Interviewer: Which surface of the target does this antibody Fv cover?

Designer: A largely helical patch, with neighbouring loops, on ATP phosphoribosyltransferase from Serpula lacrymans var. lacrymans. All structures and binding changes here come from a computer model's view of each variant, so none is a measurement.

Interviewer: The target sequence is: MAEDNCSLASDPESRFKLIFLTPKSSTQDILQYLLKKFPRELGSISPQKHSAFITSGMDQYTPGPEANPTIGAPGVEERVDENKVEMVVNGGVEVLRRAVNELKLVHPYEEVGYEVYRLECTS

The starting Fv is: VH: QVQLQESGPGLVKPSETLSLTCTVSGGSISNEDWSWVRQPPGKGLEWIGYIKYSGKAYYNPSLKSRLTISVDMSKSQFSLTLSSATAADTAVYYCARNKGLKYFGSLEYWGQGTLVTVSS VL: DIVMTQSPLSLPVTPGEPASISCRSSQSLLNEYGLLLLAWYLQKPGQSPQLLIYLNELNHSGVPDRFSGSGSGTDFTLKISRVEAEDVGVYYCMQTLQKPPTFGQGTRLEIK

Numbering is sequential along each chain. HC and LC mark the antibody's heavy and light chains, and the parent is the best design so far. Does LC Leu58His gain or lose affinity?

Designer: It is predicted to lose a great deal. LC Leu58, in CDR-L2, nestles against the target's helical Gln32, Tyr33 and Lys36. With histidine, the model finds no convincing way to dock the antibody. A polar ring probably suits that spot less than a nonpolar, branched side chain.

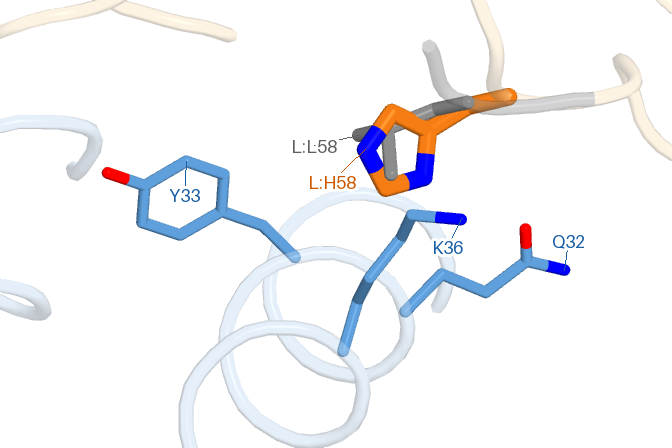
LC Leu58His beside target Gln32, Tyr33 and Lys36, with the old side chain gray, the new one orange and the target blue. The close-ups each come from a single predicted structure, whose polar contacts are dashed; the description keeps to bonds found in a majority of the models.

Interviewer: Is HC Leu101Ser better, worse or the same as the parent?

Designer: Worse, by prediction. This CDR-H3 leucine rests on target Asp29, whereas serine hydrogen-bonds to the backbone of target Val106. Meanwhile, backbone hydrogen bonds from HC Gly100 to target Ser26 and from HC Lys102 to target Val106 disappear, as does LC Leu35's contact with target Leu105. Leucine's bulk may help seat the whole loop.

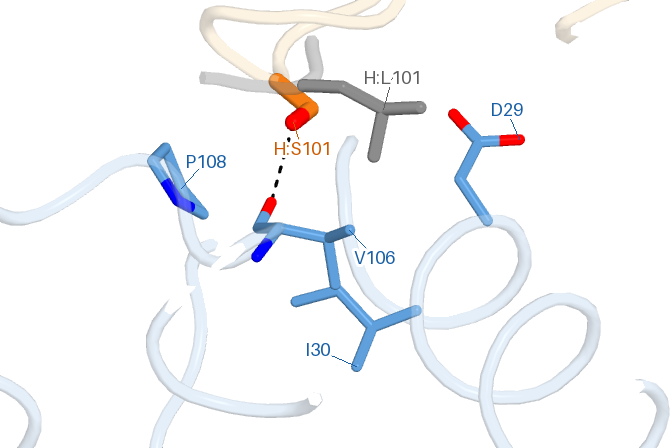
HC Leu101Ser with target Asp29, Ile30, Val106 and Pro108.

Interviewer: Would the antibody bind better or worse after HC Ser106Ala?

Designer: Better, the model says, so this mutant becomes the parent. Neither side chain at this CDR-H3 position touches the target consistently, so contacts don't explain the gain. An effect on loop shape is possible.

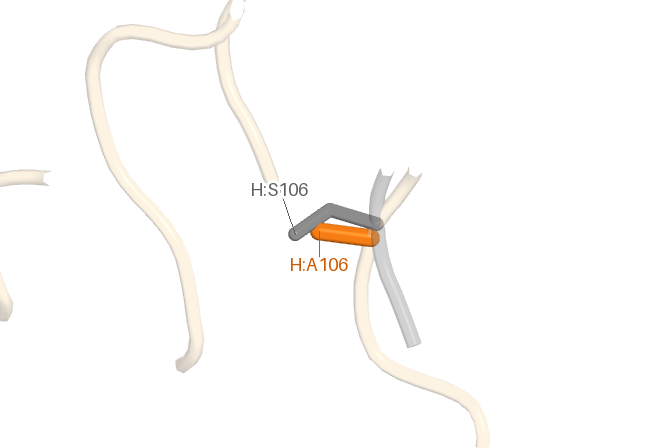
HC Ser106Ala, with no target residue near enough to draw.

Interviewer: Should HC Glu32Asp bind worse than that new parent?

Designer: Yes, it is expected to. Both acids, in CDR-H1, hydrogen-bond to target Ser25, and HC Leu101 even picks up contact with target Ile30. Aspartate's shorter reach might strain the arrangement, but the contacts show no clear cause.

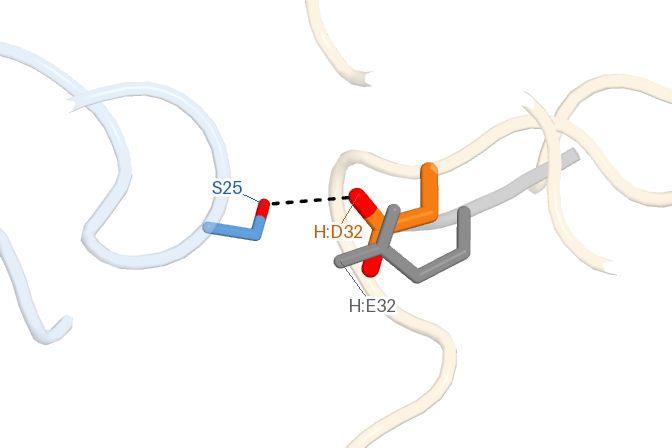
HC Glu32Asp next to target Ser25.

Interviewer: How is binding affected by LC Leu58Asp?

Designer: Very negatively, in the prediction. Leucine's packing against target Gln32, Tyr33 and Lys36 again gives way to an unreliable docking. An acid could in principle pair with that lysine, but the histidine and aspartate results together suggest that this site needs nonpolar bulk.

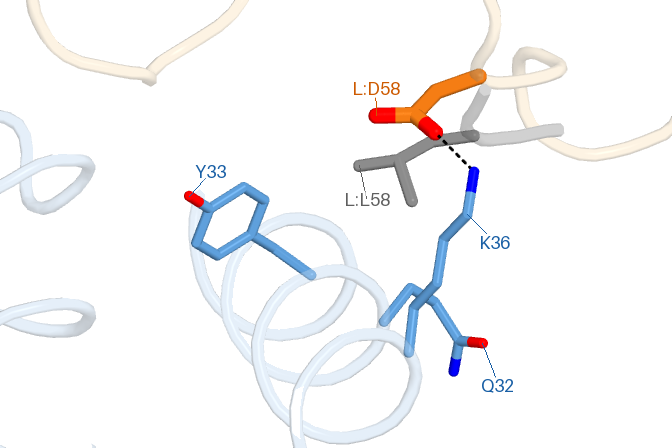
LC Leu58Asp with target Gln32, Tyr33 and Lys36.

Interviewer: Does HC Gly100Pro gain or lose affinity?

Designer: It gains predicted affinity and is carried forward. Glycine, in CDR-H3, offers only a backbone hydrogen bond to target Ser26. Proline keeps it and lays its ring against target Ser25 and Ser26, while HC Lys102 gains a hydrogen bond to the backbone of target His107. Filling space that glycine leaves empty plausibly helps.

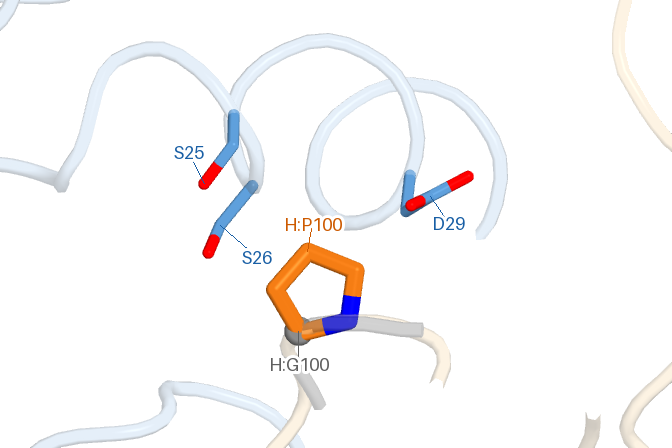
HC Gly100Pro near target Ser25, Ser26 and Asp29.

Interviewer: How does HC Tyr53Leu compare with the parent?

Designer: It is modelled as about the same, so tyrosine stays. This CDR-H2 ring lies on target loop residues Thr70 and Ile71 and hydrogen-bonds to the Thr70 backbone. Leucine makes no lasting contact. HC Asn31 also loses touch with target Ile71, and LC Leu35 with target Val106. These contacts apparently contribute little.

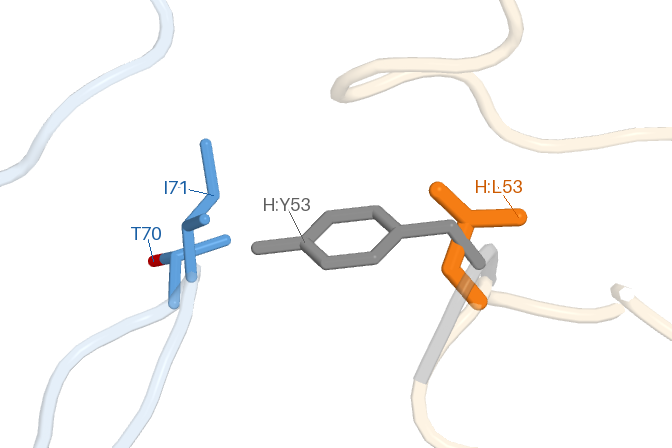
HC Tyr53Leu beside target Thr70 and Ile71.

Interviewer: Would binding be better or worse after HC Pro100Leu?

Designer: Better, as computed, making this the parent. The backbone hydrogen bond to target Ser26 survives, while packing shifts from target Ser25 and Ser26 to Pro23 and Pro108. LC Leu55 loses contact with target Tyr33. Leucine's reach to those nonpolar rings seems to matter more than proline's rigidity.

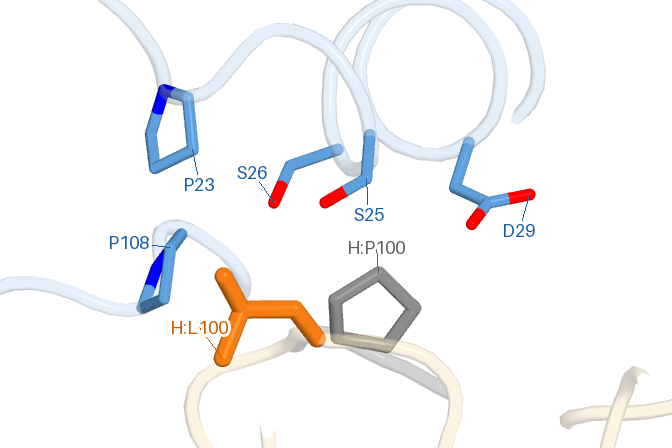
HC Pro100Leu among target Pro23, Ser25, Ser26, Asp29 and Pro108.

Interviewer: Should the double mutant HC Tyr53Phe/LC Tyr33Phe bind worse?

Designer: No, the prediction is about level, and the parent stands. In this parent HC Tyr53 has no persistent contact, while phenylalanine settles on target Thr70 and Ile71. At LC position 33, in CDR-L1, either ring meets target Leu105. Removing both hydroxyls appears tolerable, though neither mutation is seen alone.

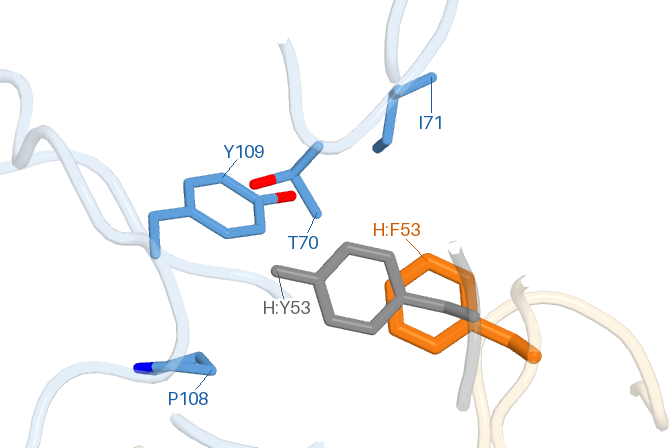
HC Tyr53Phe with target Thr70, Ile71, Pro108 and Tyr109.

Interviewer: What does HC Asn31Gly do to binding?

Designer: Little, according to the model, so it isn't kept. The CDR-H1 asparagine's contact with target Ile71 goes, along with HC Lys102's hydrogen bond to the target His107 backbone. This again suggests that touching Ile71 is optional.

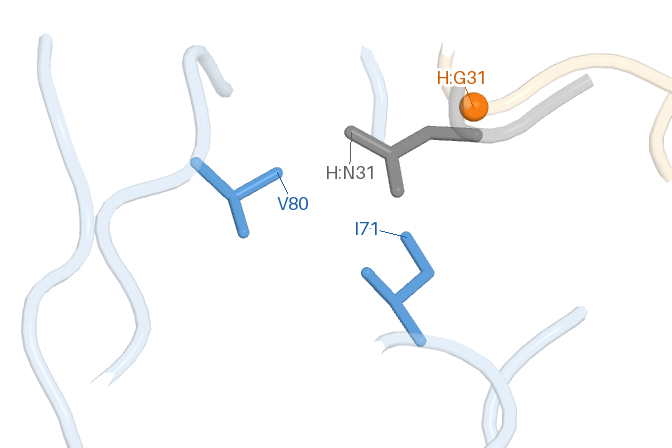
HC Asn31Gly near target Ile71 and Val80.

Interviewer: Does HC Gly105Ser/LC Asn59Arg gain or lose affinity?

Designer: A gain is predicted, and both mutations enter the parent. HC position 105, in CDR-H3, has no stable target contact before or after. LC position 59, in CDR-L2, keeps its backbone hydrogen bond to target Gln32. Elsewhere, HC Tyr53 gains hydrogen bonds to the backbones of target Thr70 and Ile71, and HC Lys102 stops packing against target His107. The effect may be indirect, and neither mutation can be credited alone.

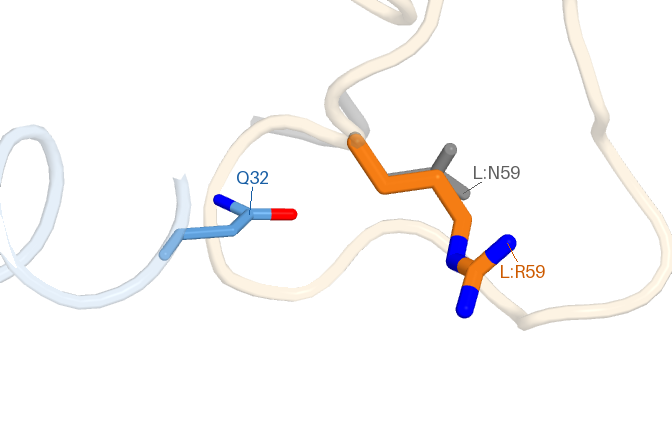
LC Asn59Arg next to target Gln32.

Interviewer: Is HC Lys99Ile better, worse or the same?

Designer: Much the same in the model, so lysine remains. This CDR-H3 residue both leans on target Asp29 and forms a salt bridge with it. Isoleucine retains only the packing. Hydrogen bonds from HC Tyr53 to the target Ile71 backbone and from LC Tyr54 to target Gln32 also go. The salt bridge may earn little because pairing charges means stripping water from them.

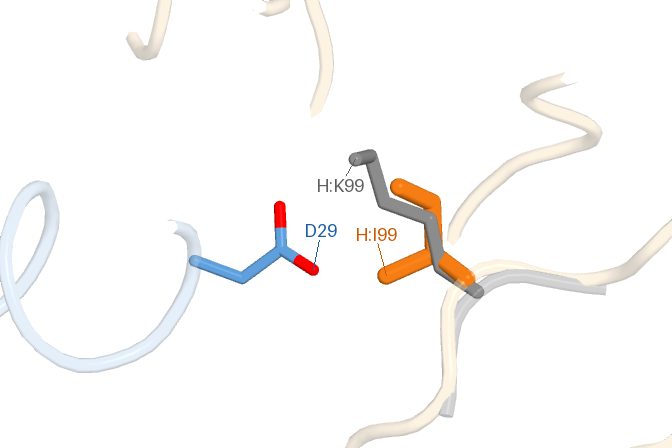
HC Lys99Ile beside target Asp29.

Interviewer: Would the antibody bind better or worse after LC Glu57Asp?

Designer: Neither: predicted binding is similar, and the parent is unchanged. The CDR-L2 glutamate lies against target Lys36. Aspartate does too, adding a salt bridge and a backbone hydrogen bond to it. Competition from water may again offset the new polar contacts.

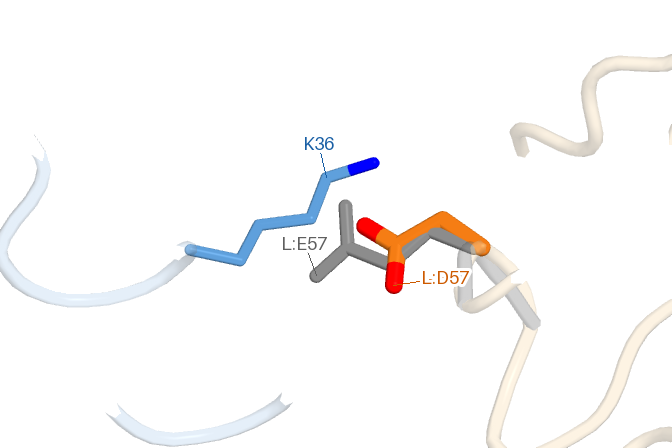
LC Glu57Asp with target Lys36.

Interviewer: Should HC Tyr53Arg bind worse than the parent?

Designer: No, it is expected to bind comparably, and isn't adopted. Tyrosine packs against target Thr70 and Ile71 and hydrogen-bonds to their backbones, whereas arginine only grazes target Thr70 and Pro108. As with leucine, losing the ring seems to cost little.

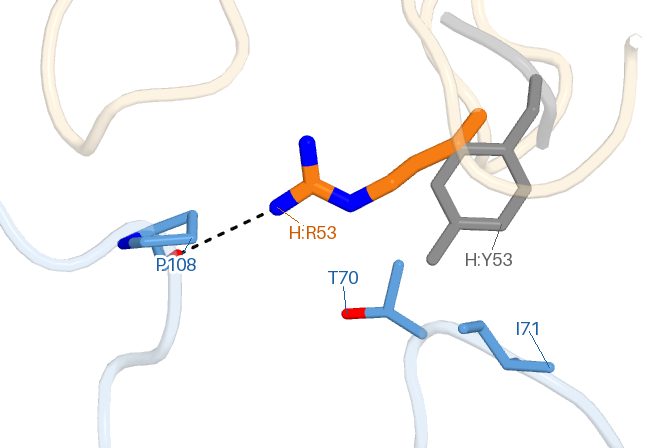
HC Tyr53Arg near target Thr70, Ile71 and Pro108.

Interviewer: Which design comes out best overall?

Designer: The one carrying HC Gly100Leu/Gly105Ser/Ser106Ala and LC Asn59Arg. It is predicted to bind far better than the starting Fv, with a confidently modelled interface.

Its sequence is: VH: QVQLQESGPGLVKPSETLSLTCTVSGGSISNEDWSWVRQPPGKGLEWIGYIKYSGKAYYNPSLKSRLTISVDMSKSQFSLTLSSATAADTAVYYCARNKLLKYFSALEYWGQGTLVTVSS VL: DIVMTQSPLSLPVTPGEPASISCRSSQSLLNEYGLLLLAWYLQKPGQSPQLLIYLNELRHSGVPDRFSGSGSGTDFTLKISRVEAEDVGVYYCMQTLQKPPTFGQGTRLEIK

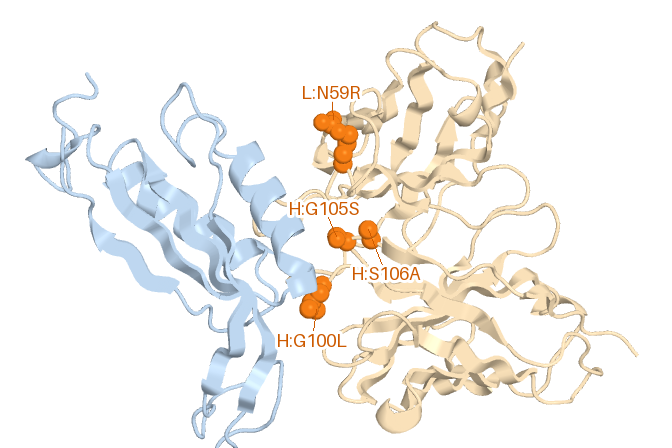
The whole final complex, with the target pale blue, the antibody pale orange and side chains that differ from the start as orange spheres.

Interviewer: So what does this target want from a binder?

Designer: The predictions favor well-placed nonpolar side chains: leucine at LC 58 against target Gln32, Tyr33 and Lys36, at HC 100 reaching target Pro23 and Pro108, and at HC 101 over target Asp29. They prefer glutamate at HC 32, facing target Ser25. Away from direct side-chain contact, they favor alanine at HC 106, and HC Ser105 together with LC Arg59.

Contacts with target Thr70 and Ile71 look negotiable, and salt bridges to target Asp29 or Lys36 bring no clear predicted benefit. The changes to avoid are shortening HC Glu32, replacing HC Leu101 with a small polar residue and, above all, putting a polar or charged side chain at LC 58.